A phenylalanine, lying on a strand close to a glutamine and a valine, was the landmark of the surface we are going to look at. It belonged to our target, a discoidin domain-containing protein from Xanthomonas, of which this sequence may be just one domain.

Target: MTFDTALSMEWLNDGQLVQKYAVEVFRDGAWFKVAQAQAIGHMKIDHFPAVTASRVRLNILSSVDAAHIREFQLFNVGAAAAR

Starting design, a 94-residue minibinder: NEEERLKRFKYKKELKDEDGNIYATLYIEVFLIRVIDDDTGEIYYEVWERNIFYAADHPDEPRLDLELRVKKDDYDTAIKAYKRYIEYAKNINQ

The two are predicted to dock like this:
Amino acid sequence: MTFDTALSMEWLNDGQLVQKYAVEVFRDGAWFKVAQAQAIGHMKIDHFPAVTASRVRLNILSSVDAAHIREFQLFNVGAAAAR
Amino acid sequence: NEEERLKRFKYKKELKDEDGNIYATLYIEVFLIRVIDDDTGEIYYEVWERNIFYAADHPDEPRLDLELRVKKDDYDTAIKAYKRYIEYAKNINQ
């Protein structure tokens, strides 16, 4: 699976709780961060150099309370950065 | 069931990389529906969100997502939820 974009959504009924997260891929026996930020909110879109991996995760690194993730989706938008 | 769309809000966001190139475009539609149950006559309200994601290199292959976000028994709570999801749409990536 090859992708360069991730879309995350947080359920906000109890407020915006995520304080730090990373999108990580498993490659060569270890997890590597391909994106990180300090908020998800209703929707967060991360764009990064394309990566090929069979395992990927959304890793919540810090949150005020247990965060509710509604969506985590991956896309390959291609070489759109050259446009 | 009988469905009537009461309100609709459309939002477009061009997603840009560090160089300012558009790598994708996101269209979000939030709409409020009144539903009448054909069997019982019950009236309730739904807030839906439709997302259309276009990759810049593959504009003919959009990803479409349509999700029920909220179901409410009365208009006042439904319109509040509708407005809340409009604010969410305006504040993506924040």

Nothing was tested at the bench; the structures and all effects on binding were a model's predictions.

At the start, the binder's second, third and fourth strands lay against the target around that phenylalanine, Phe75, while its helix and tail reached target His42 through Ile45. Each round made one replacement in the running best, initially the starting design, and was compared with it.

## Round 1: Phe53

We begin with p.Phe53Ala, which the calculation strongly disfavored. Phe53, on the binder's third strand, had rested against target Phe75 and Val77. With alanine there, the complex could not be modelled reliably. A methyl group probably left too much of this hydrophobic patch uncovered.

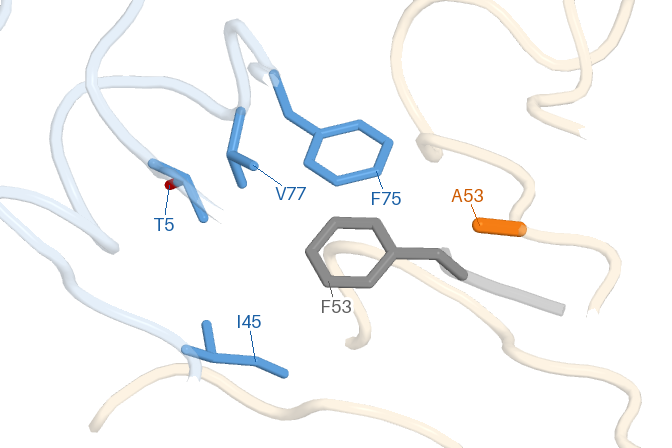
The site of p.Phe53Ala near target Ile45, Phe75 and Val77, with the close-ups showing old side chains in gray, new ones in orange and target residues in blue. Each close-up shows one of several predicted models, with close polar atoms joined by dashes; the discussion ignores those that don't recur across predictions.

## Round 2: Arg63

For p.Arg63Asn, the calculation was indifferent, and the running best stood. On the fourth strand, arginine had hydrogen-bonded to target Gln73 and leaned on both Gln73 and Phe75. The shorter asparagine kept only the Phe75 contact, suggesting that the hydrogen bond was dispensable in this pose.

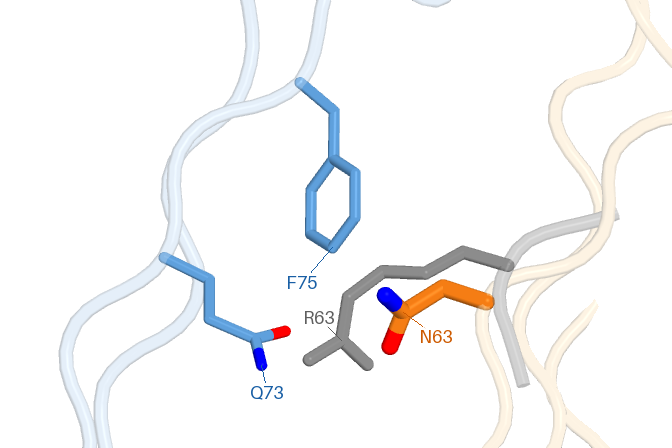
The replacement p.Arg63Asn beside target Gln73 and Phe75.

## Round 3: Tyr23

Next came p.Tyr23Glu, heavily disfavored by the calculation. This second-strand tyrosine had nestled against target His47, Val77 and Ala80, whereas the glutamate variant found no dependable placement. A flexible, charged side chain was presumably a poor substitute for a broad ring on this partly nonpolar surface.

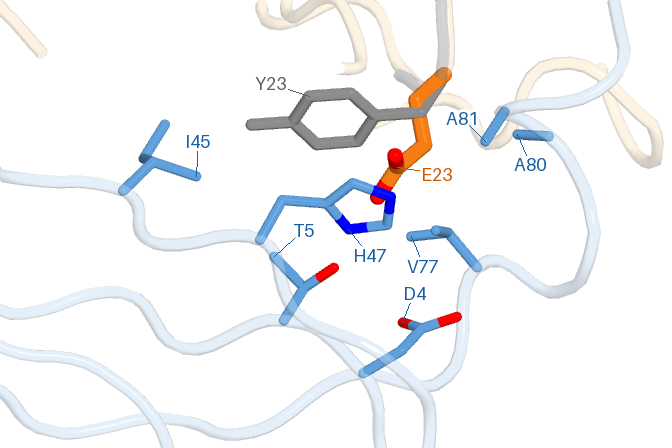
The p.Tyr23Glu variant laid onto the earlier pose, near target His47, Val77 and Ala80.

## Round 4: Tyr85

The replacement p.Tyr85Trp was disfavored. From the binder's helix, Tyr85 had pressed against target His42. With tryptophan, the docking became uncertain. Aromatic character alone was evidently not enough, and the larger ring system may have been hard to accommodate.

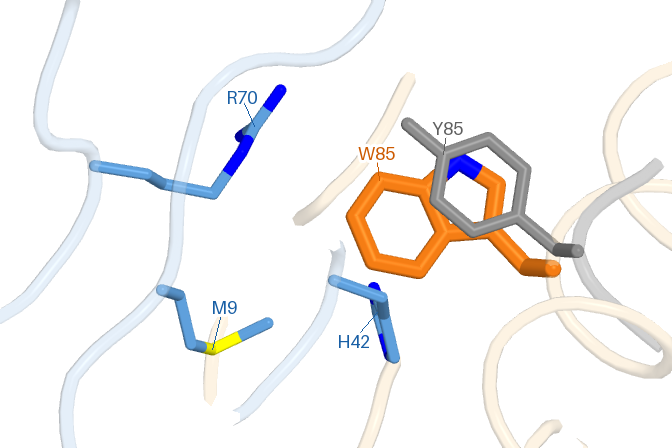
The site of p.Tyr85Trp, with target Met9, His42 and Arg70.

## Round 5: Arg63

With p.Arg63Phe, the calculation saw little difference, and the replacement was not kept. Phenylalanine preserved arginine's packing on target Gln73 and Phe75 but could not make its hydrogen bond. Elsewhere, binder Glu67 gained a salt bridge with target Arg70, to no net benefit. In this pose, position 63 seemed to tolerate quite different chemistries.

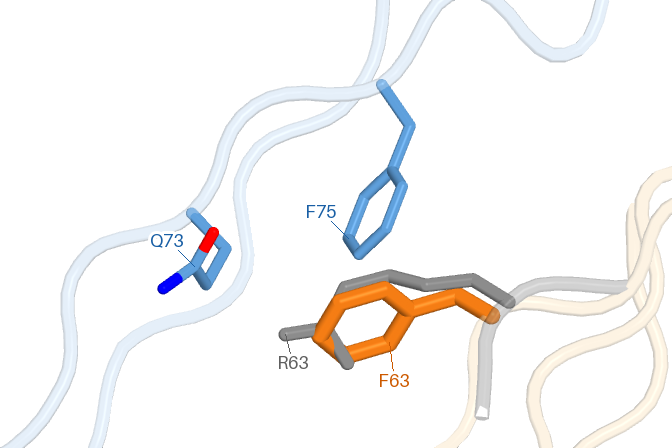
The replacement p.Arg63Phe next to target Gln73 and Phe75.

## Round 6: Asn93

The calculation strongly disfavored p.Asn93Trp. In the binder's tail, Asn93 had made a backbone-to-backbone hydrogen bond with target Met43, touched Lys44 and Ile45, and hydrogen-bonded to the Ile45 backbone. Tryptophan left the complex without a trustworthy pose, perhaps because its bulk disrupted this close approach to the target's strand.

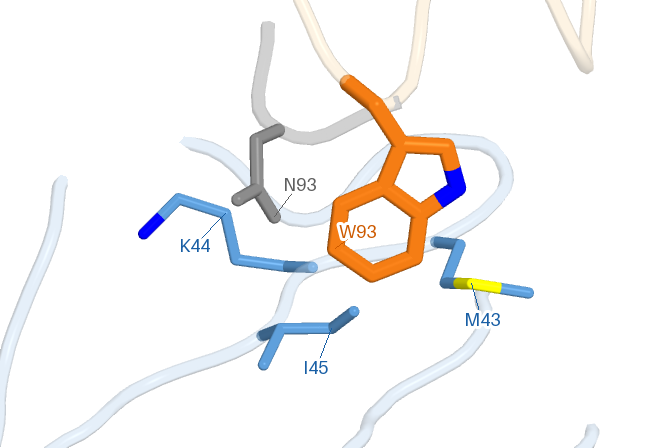
The p.Asn93Trp variant overlaid on the earlier pose, alongside target Met43, Lys44 and Ile45.

## Round 7: Glu49

Then came p.Glu49Phe, disfavored by a wide margin. The glutamate, on the third strand, had hydrogen-bonded to target His42. Phenylalanine has no polar group to offer a histidine, and the variant could not be placed with confidence. The lost bond, the added bulk or both may have been responsible.

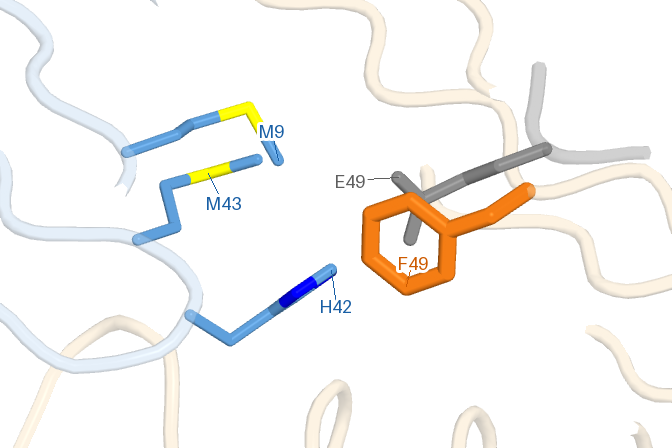
The p.Glu49Phe variant superimposed on the earlier pose, near target Met9, His42 and Met43.

## Round 8: Phe53

The replacement p.Phe53Tyr was strongly disfavored by the calculation. Only a hydroxyl was added to the ring that had met target Phe75 and Val77, yet no convincing complex emerged. Taken with the alanine result, this suggested a close-fitting nonpolar site that needed filling but had little room for a polar tip.

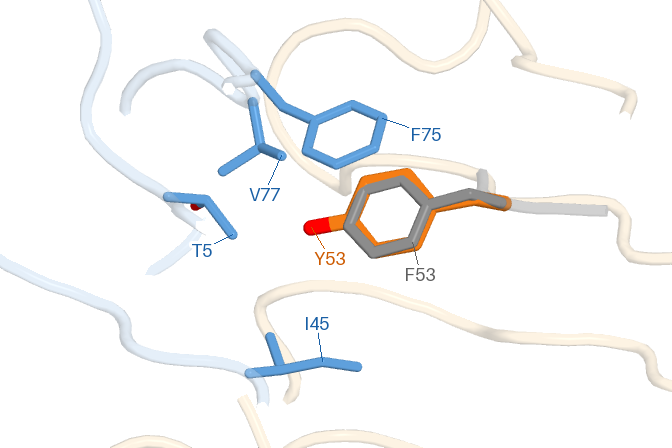
The p.Phe53Tyr variant set on the earlier pose, near target Ile45, Phe75 and Val77.

## Round 9: Arg69

For p.Arg69Lys, the verdict was sharply unfavorable. Binder Arg69, on the fourth strand, had sat near target Arg70, one positive charge beside another. Lysine retained that charge, but the pose became unreliable. The contacts did not explain so large an effect.

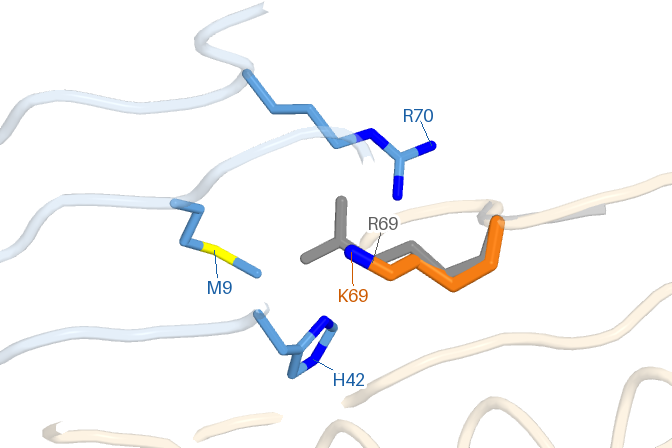
The p.Arg69Lys variant laid onto the earlier pose, with target Met9, His42 and Arg70.

## Round 10: Ala89

The calculation also weighed p.Ala89Val, and strongly disfavored it. This helix alanine had only grazed target His42, and the valine variant had no well-defined docking. Valine is bulkier and less suited to helices, so it may have disturbed the binder's own structure.

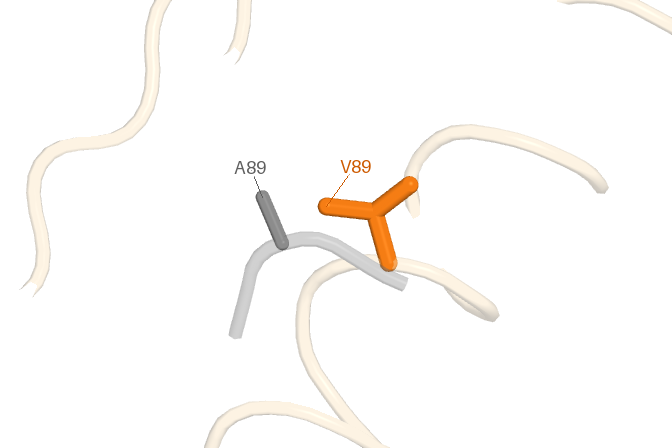
The site of p.Ala89Val, with no target residue close enough to be drawn.

## Round 11: Tyr23

Back on the second strand, p.Tyr23Gln was heavily disfavored. Tyrosine's contacts with target His47, Val77 and Ala80 again gave way to an uncertain pose. Since glutamine is neutral, glutamate's charge could hardly be the whole explanation for round 3. The missing ring was the likelier common cause.

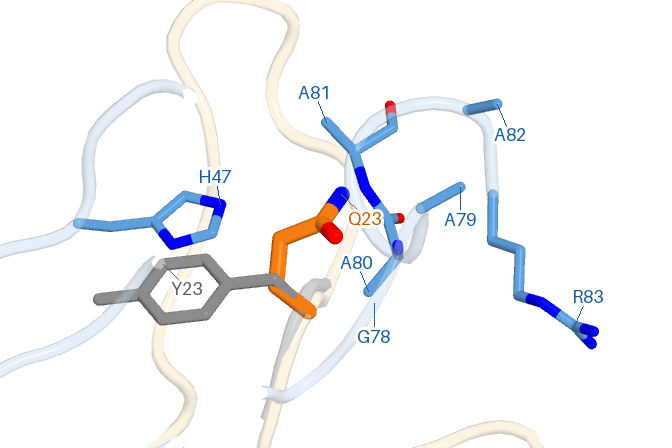
The p.Tyr23Gln variant overlaid on the earlier pose, near target His47 and Ala80.

## Round 12: Trp48

The replacement p.Trp48Arg was strongly favored by the calculation and became the running best. Neither tryptophan nor arginine at this third-strand position made lasting contact with the target, but the pose shifted. Binder Ala24 now met target Val77, Asn51 met Met43, and Phe53 reached Leu7. In exchange, binder Leu26 left Met43, Phe53 left Val77, and Arg63 left Phe75.

The gain therefore appeared indirect. Swapping a large hydrophobic ring for a flexible, charged side chain may have changed how the binder's sheet settled, though the contacts did not show how.

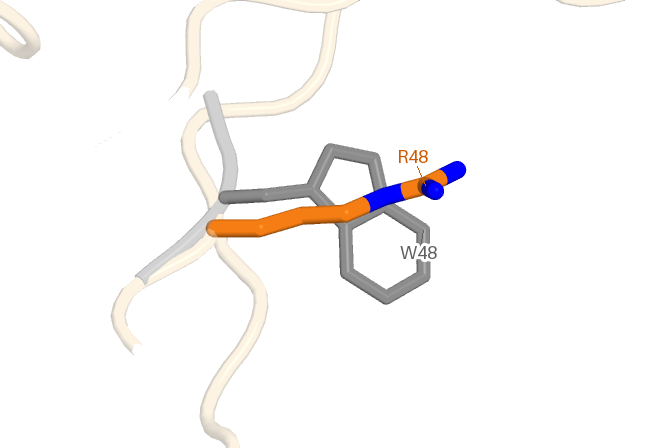
The site of p.Trp48Arg, with no target residue near enough to appear.

## Round 13: Val70

On that new background, the calculation favored p.Val70Thr, which joined Arg48 in the running best. Binder Val70, on the fourth strand, had touched target Trp11. Threonine instead hydrogen-bonded to target Arg70, and binder Arg69 gained a backbone hydrogen bond to the same residue. Threonine keeps valine's branched, strand-friendly shape while adding a hydroxyl, which plausibly suited this polar neighbor.

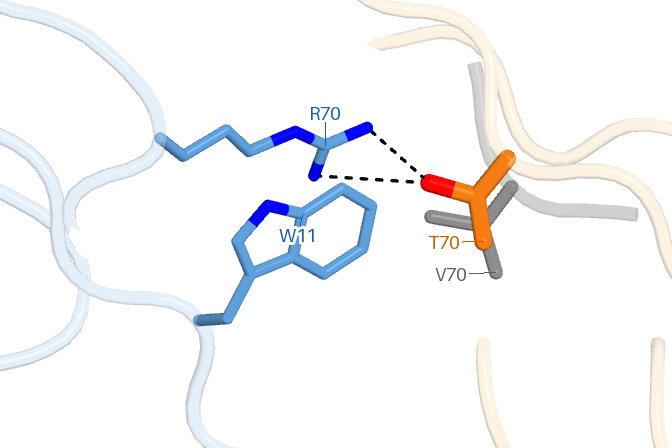
The replacement p.Val70Thr with target Trp11 and Arg70.

## Round 14: Tyr23

Tried in the updated design, p.Tyr23Glu was again strongly disfavored. Tyrosine had been lying against target His47. Glutamate hydrogen-bonded to that histidine but also came near the like-charged target Asp4. Binder Ile92 gained contact with target Ile45, while binder Arg69 lost its backbone bond to Arg70. The new hydrogen bond apparently could not make up for the lost ring and the likely repulsion.

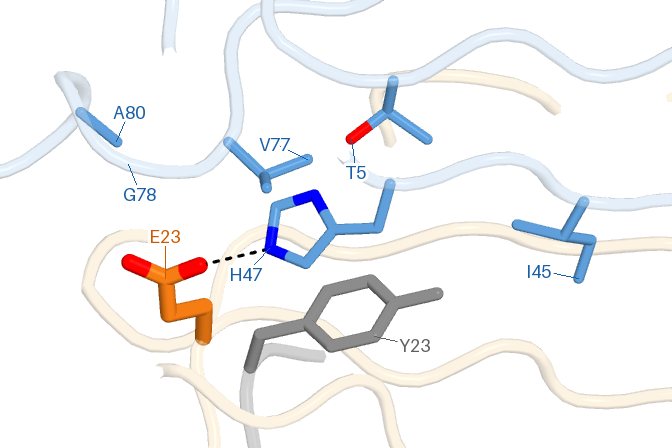
The replacement p.Tyr23Glu near target Ile45, His47 and Val77.

## Round 15: Arg63

The calculation came down heavily against p.Arg63Tyr. In the shifted pose, arginine had hydrogen-bonded to the backbone of target Asn76 and rested on Val77. Tyrosine lay against Phe75 and Val77 without that bond. Binder Phe53 traded target Leu7 for Thr5 and Val77, Leu26 returned to Met43, and both Ala24 and Ala55 lost Val77.

Part of the round 12 arrangement had come undone. A position that was tolerant in the starting pose now seemed to depend on arginine's reach to the target backbone.

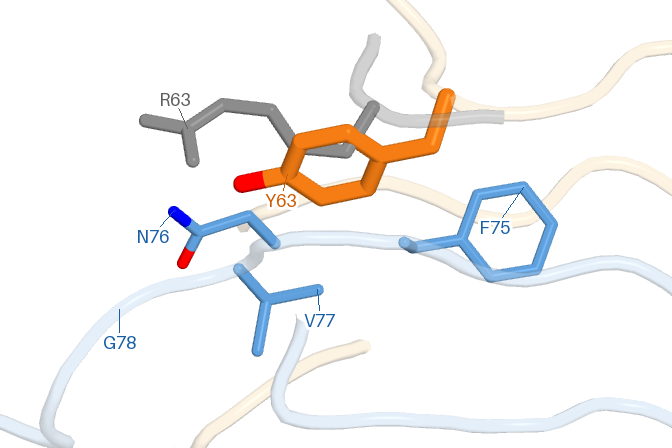
The replacement p.Arg63Tyr beside target Phe75, Asn76 and Val77.

## Round 16: Leu64

Next door, p.Leu64Val was strongly disfavored. Leucine had reached from the fourth strand to target Gln73 and Phe75; valine made no persistent contact, and the pose moved. The Ala24, Asn51 and Phe53 contacts gained in round 12 disappeared. Binder Phe53 returned to target Val77, while Arg63 touched Phe75 and bonded to the Leu74 backbone. Valine was probably too short to hold the favored arrangement.

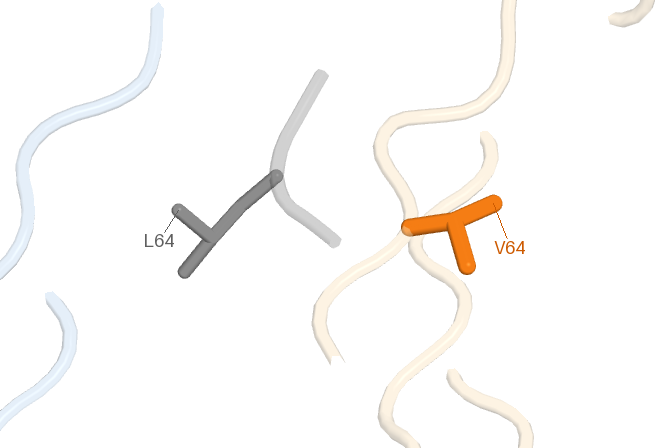
The site of p.Leu64Val, with the old binder laid onto the new pose and no target residue close enough to be drawn.

## Round 17: Tyr23

With p.Tyr23Arg, the design was disfavored by a large margin. Tyrosine's packing on target His47 gave way to arginine's contact with Val77 and hydrogen bonds to the Val77 and Gly78 backbone. Binder Phe53 exchanged target Leu7 and Ile45 for Val77, Arg63 lost Val77, and Ile92 gained Ile45. Acidic, neutral and basic replacements had now all fared badly here, pointing to the ring as the important feature.

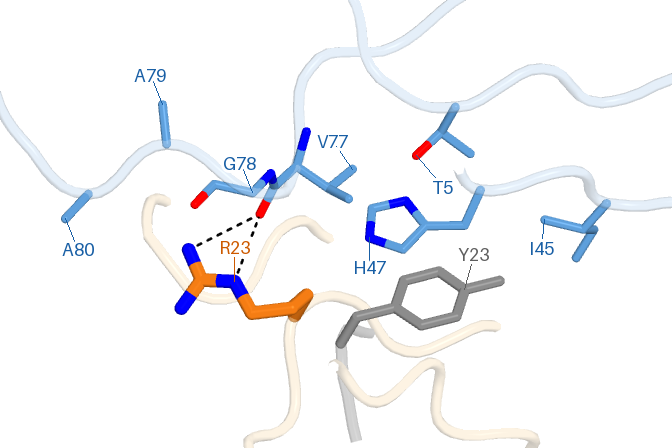
The replacement p.Tyr23Arg near target His47, Val77 and Gly78.

## Round 18: Arg69

This time p.Arg69Lys was essentially neutral in the calculation, and it was not adopted. Lysine kept the backbone hydrogen bond to target Arg70, a kind of contact that need not depend on the side chain. The contrast with round 9 showed how much a replacement's predicted effect could depend on the design around it.

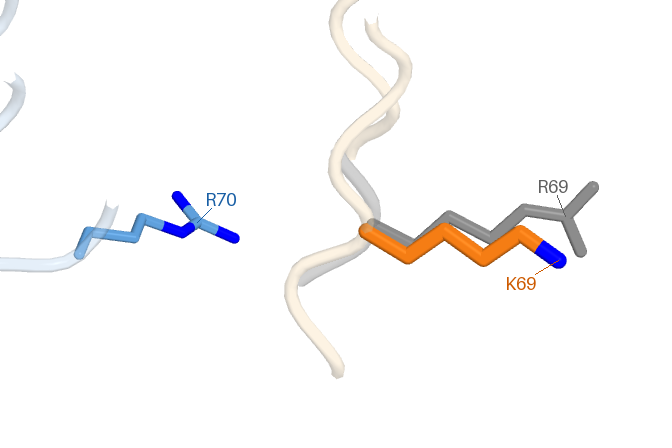
The replacement p.Arg69Lys beside target Arg70.

## Round 19: Asn93

The calculation neither favored nor disfavored p.Asn93Ser, so asparagine stayed. It had hydrogen-bonded to the backbone of target Ile45, and serine made a backbone-to-backbone bond with that same residue. Unlike tryptophan earlier, this small polar residue apparently let the tail stay close to the target's strand.

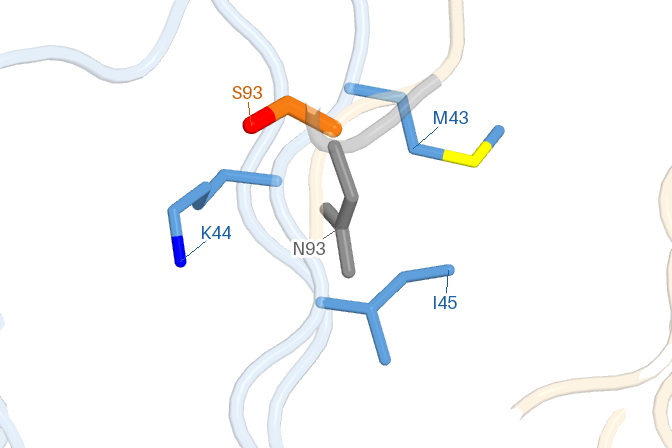
The replacement p.Asn93Ser alongside target Met43, Lys44 and Ile45.

## The design and its target

The best design overall was p.Trp48Arg+p.Val70Thr. The calculation strongly favored it over the start and predicted its interface with confidence.

Final design: NEEERLKRFKYKKELKDEDGNIYATLYIEVFLIRVIDDDTGEIYYEVRERNIFYAADHPDEPRLDLELRTKKDDYDTAIKAYKRYIEYAKNINQ

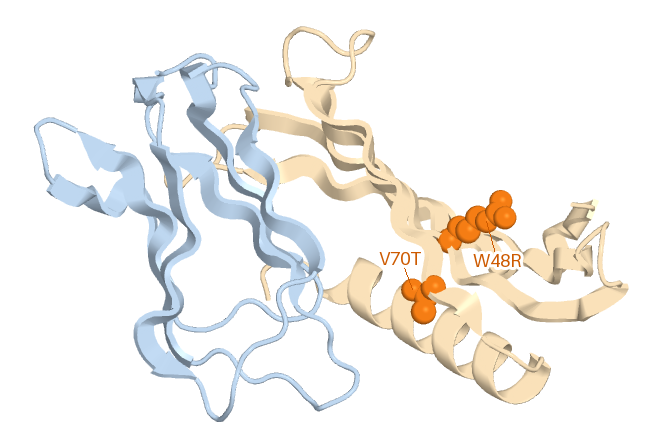
The whole final complex, with the target in pale blue, the binder in pale orange and the side chains that differ from the start as orange spheres.

So what did this target want? At the center, the predictions favored well-fitted nonpolar side chains: binder Phe53 against target Leu7, Ile45 and Phe75, and binder Leu64 against Gln73 and Phe75. Shrinking either, or adding a hydroxyl to Phe53, was costly. They also favored an aromatic ring at binder position 23, against target His47.

Around that center, the predictions favored specific polar partners: binder Glu49 for target His42, Thr70 for target Arg70, and, in the final pose, Arg63 for the Asn76 backbone. Binder Tyr85, touching His42 and hydrogen-bonding to Arg70, was preferred to tryptophan, and a small polar residue suited position 93 beside the Ile45 backbone. Arginine was favored over tryptophan at position 48, even without a steady target contact.

The predictions argued against extra bulk at binder positions 85, 89 and 93, against phenylalanine at 49, and against giving up the ring at 23 for new hydrogen bonds. They also favored rechecking a replacement whenever the pose changed, since positions 63 and 69 responded differently before and after the shift.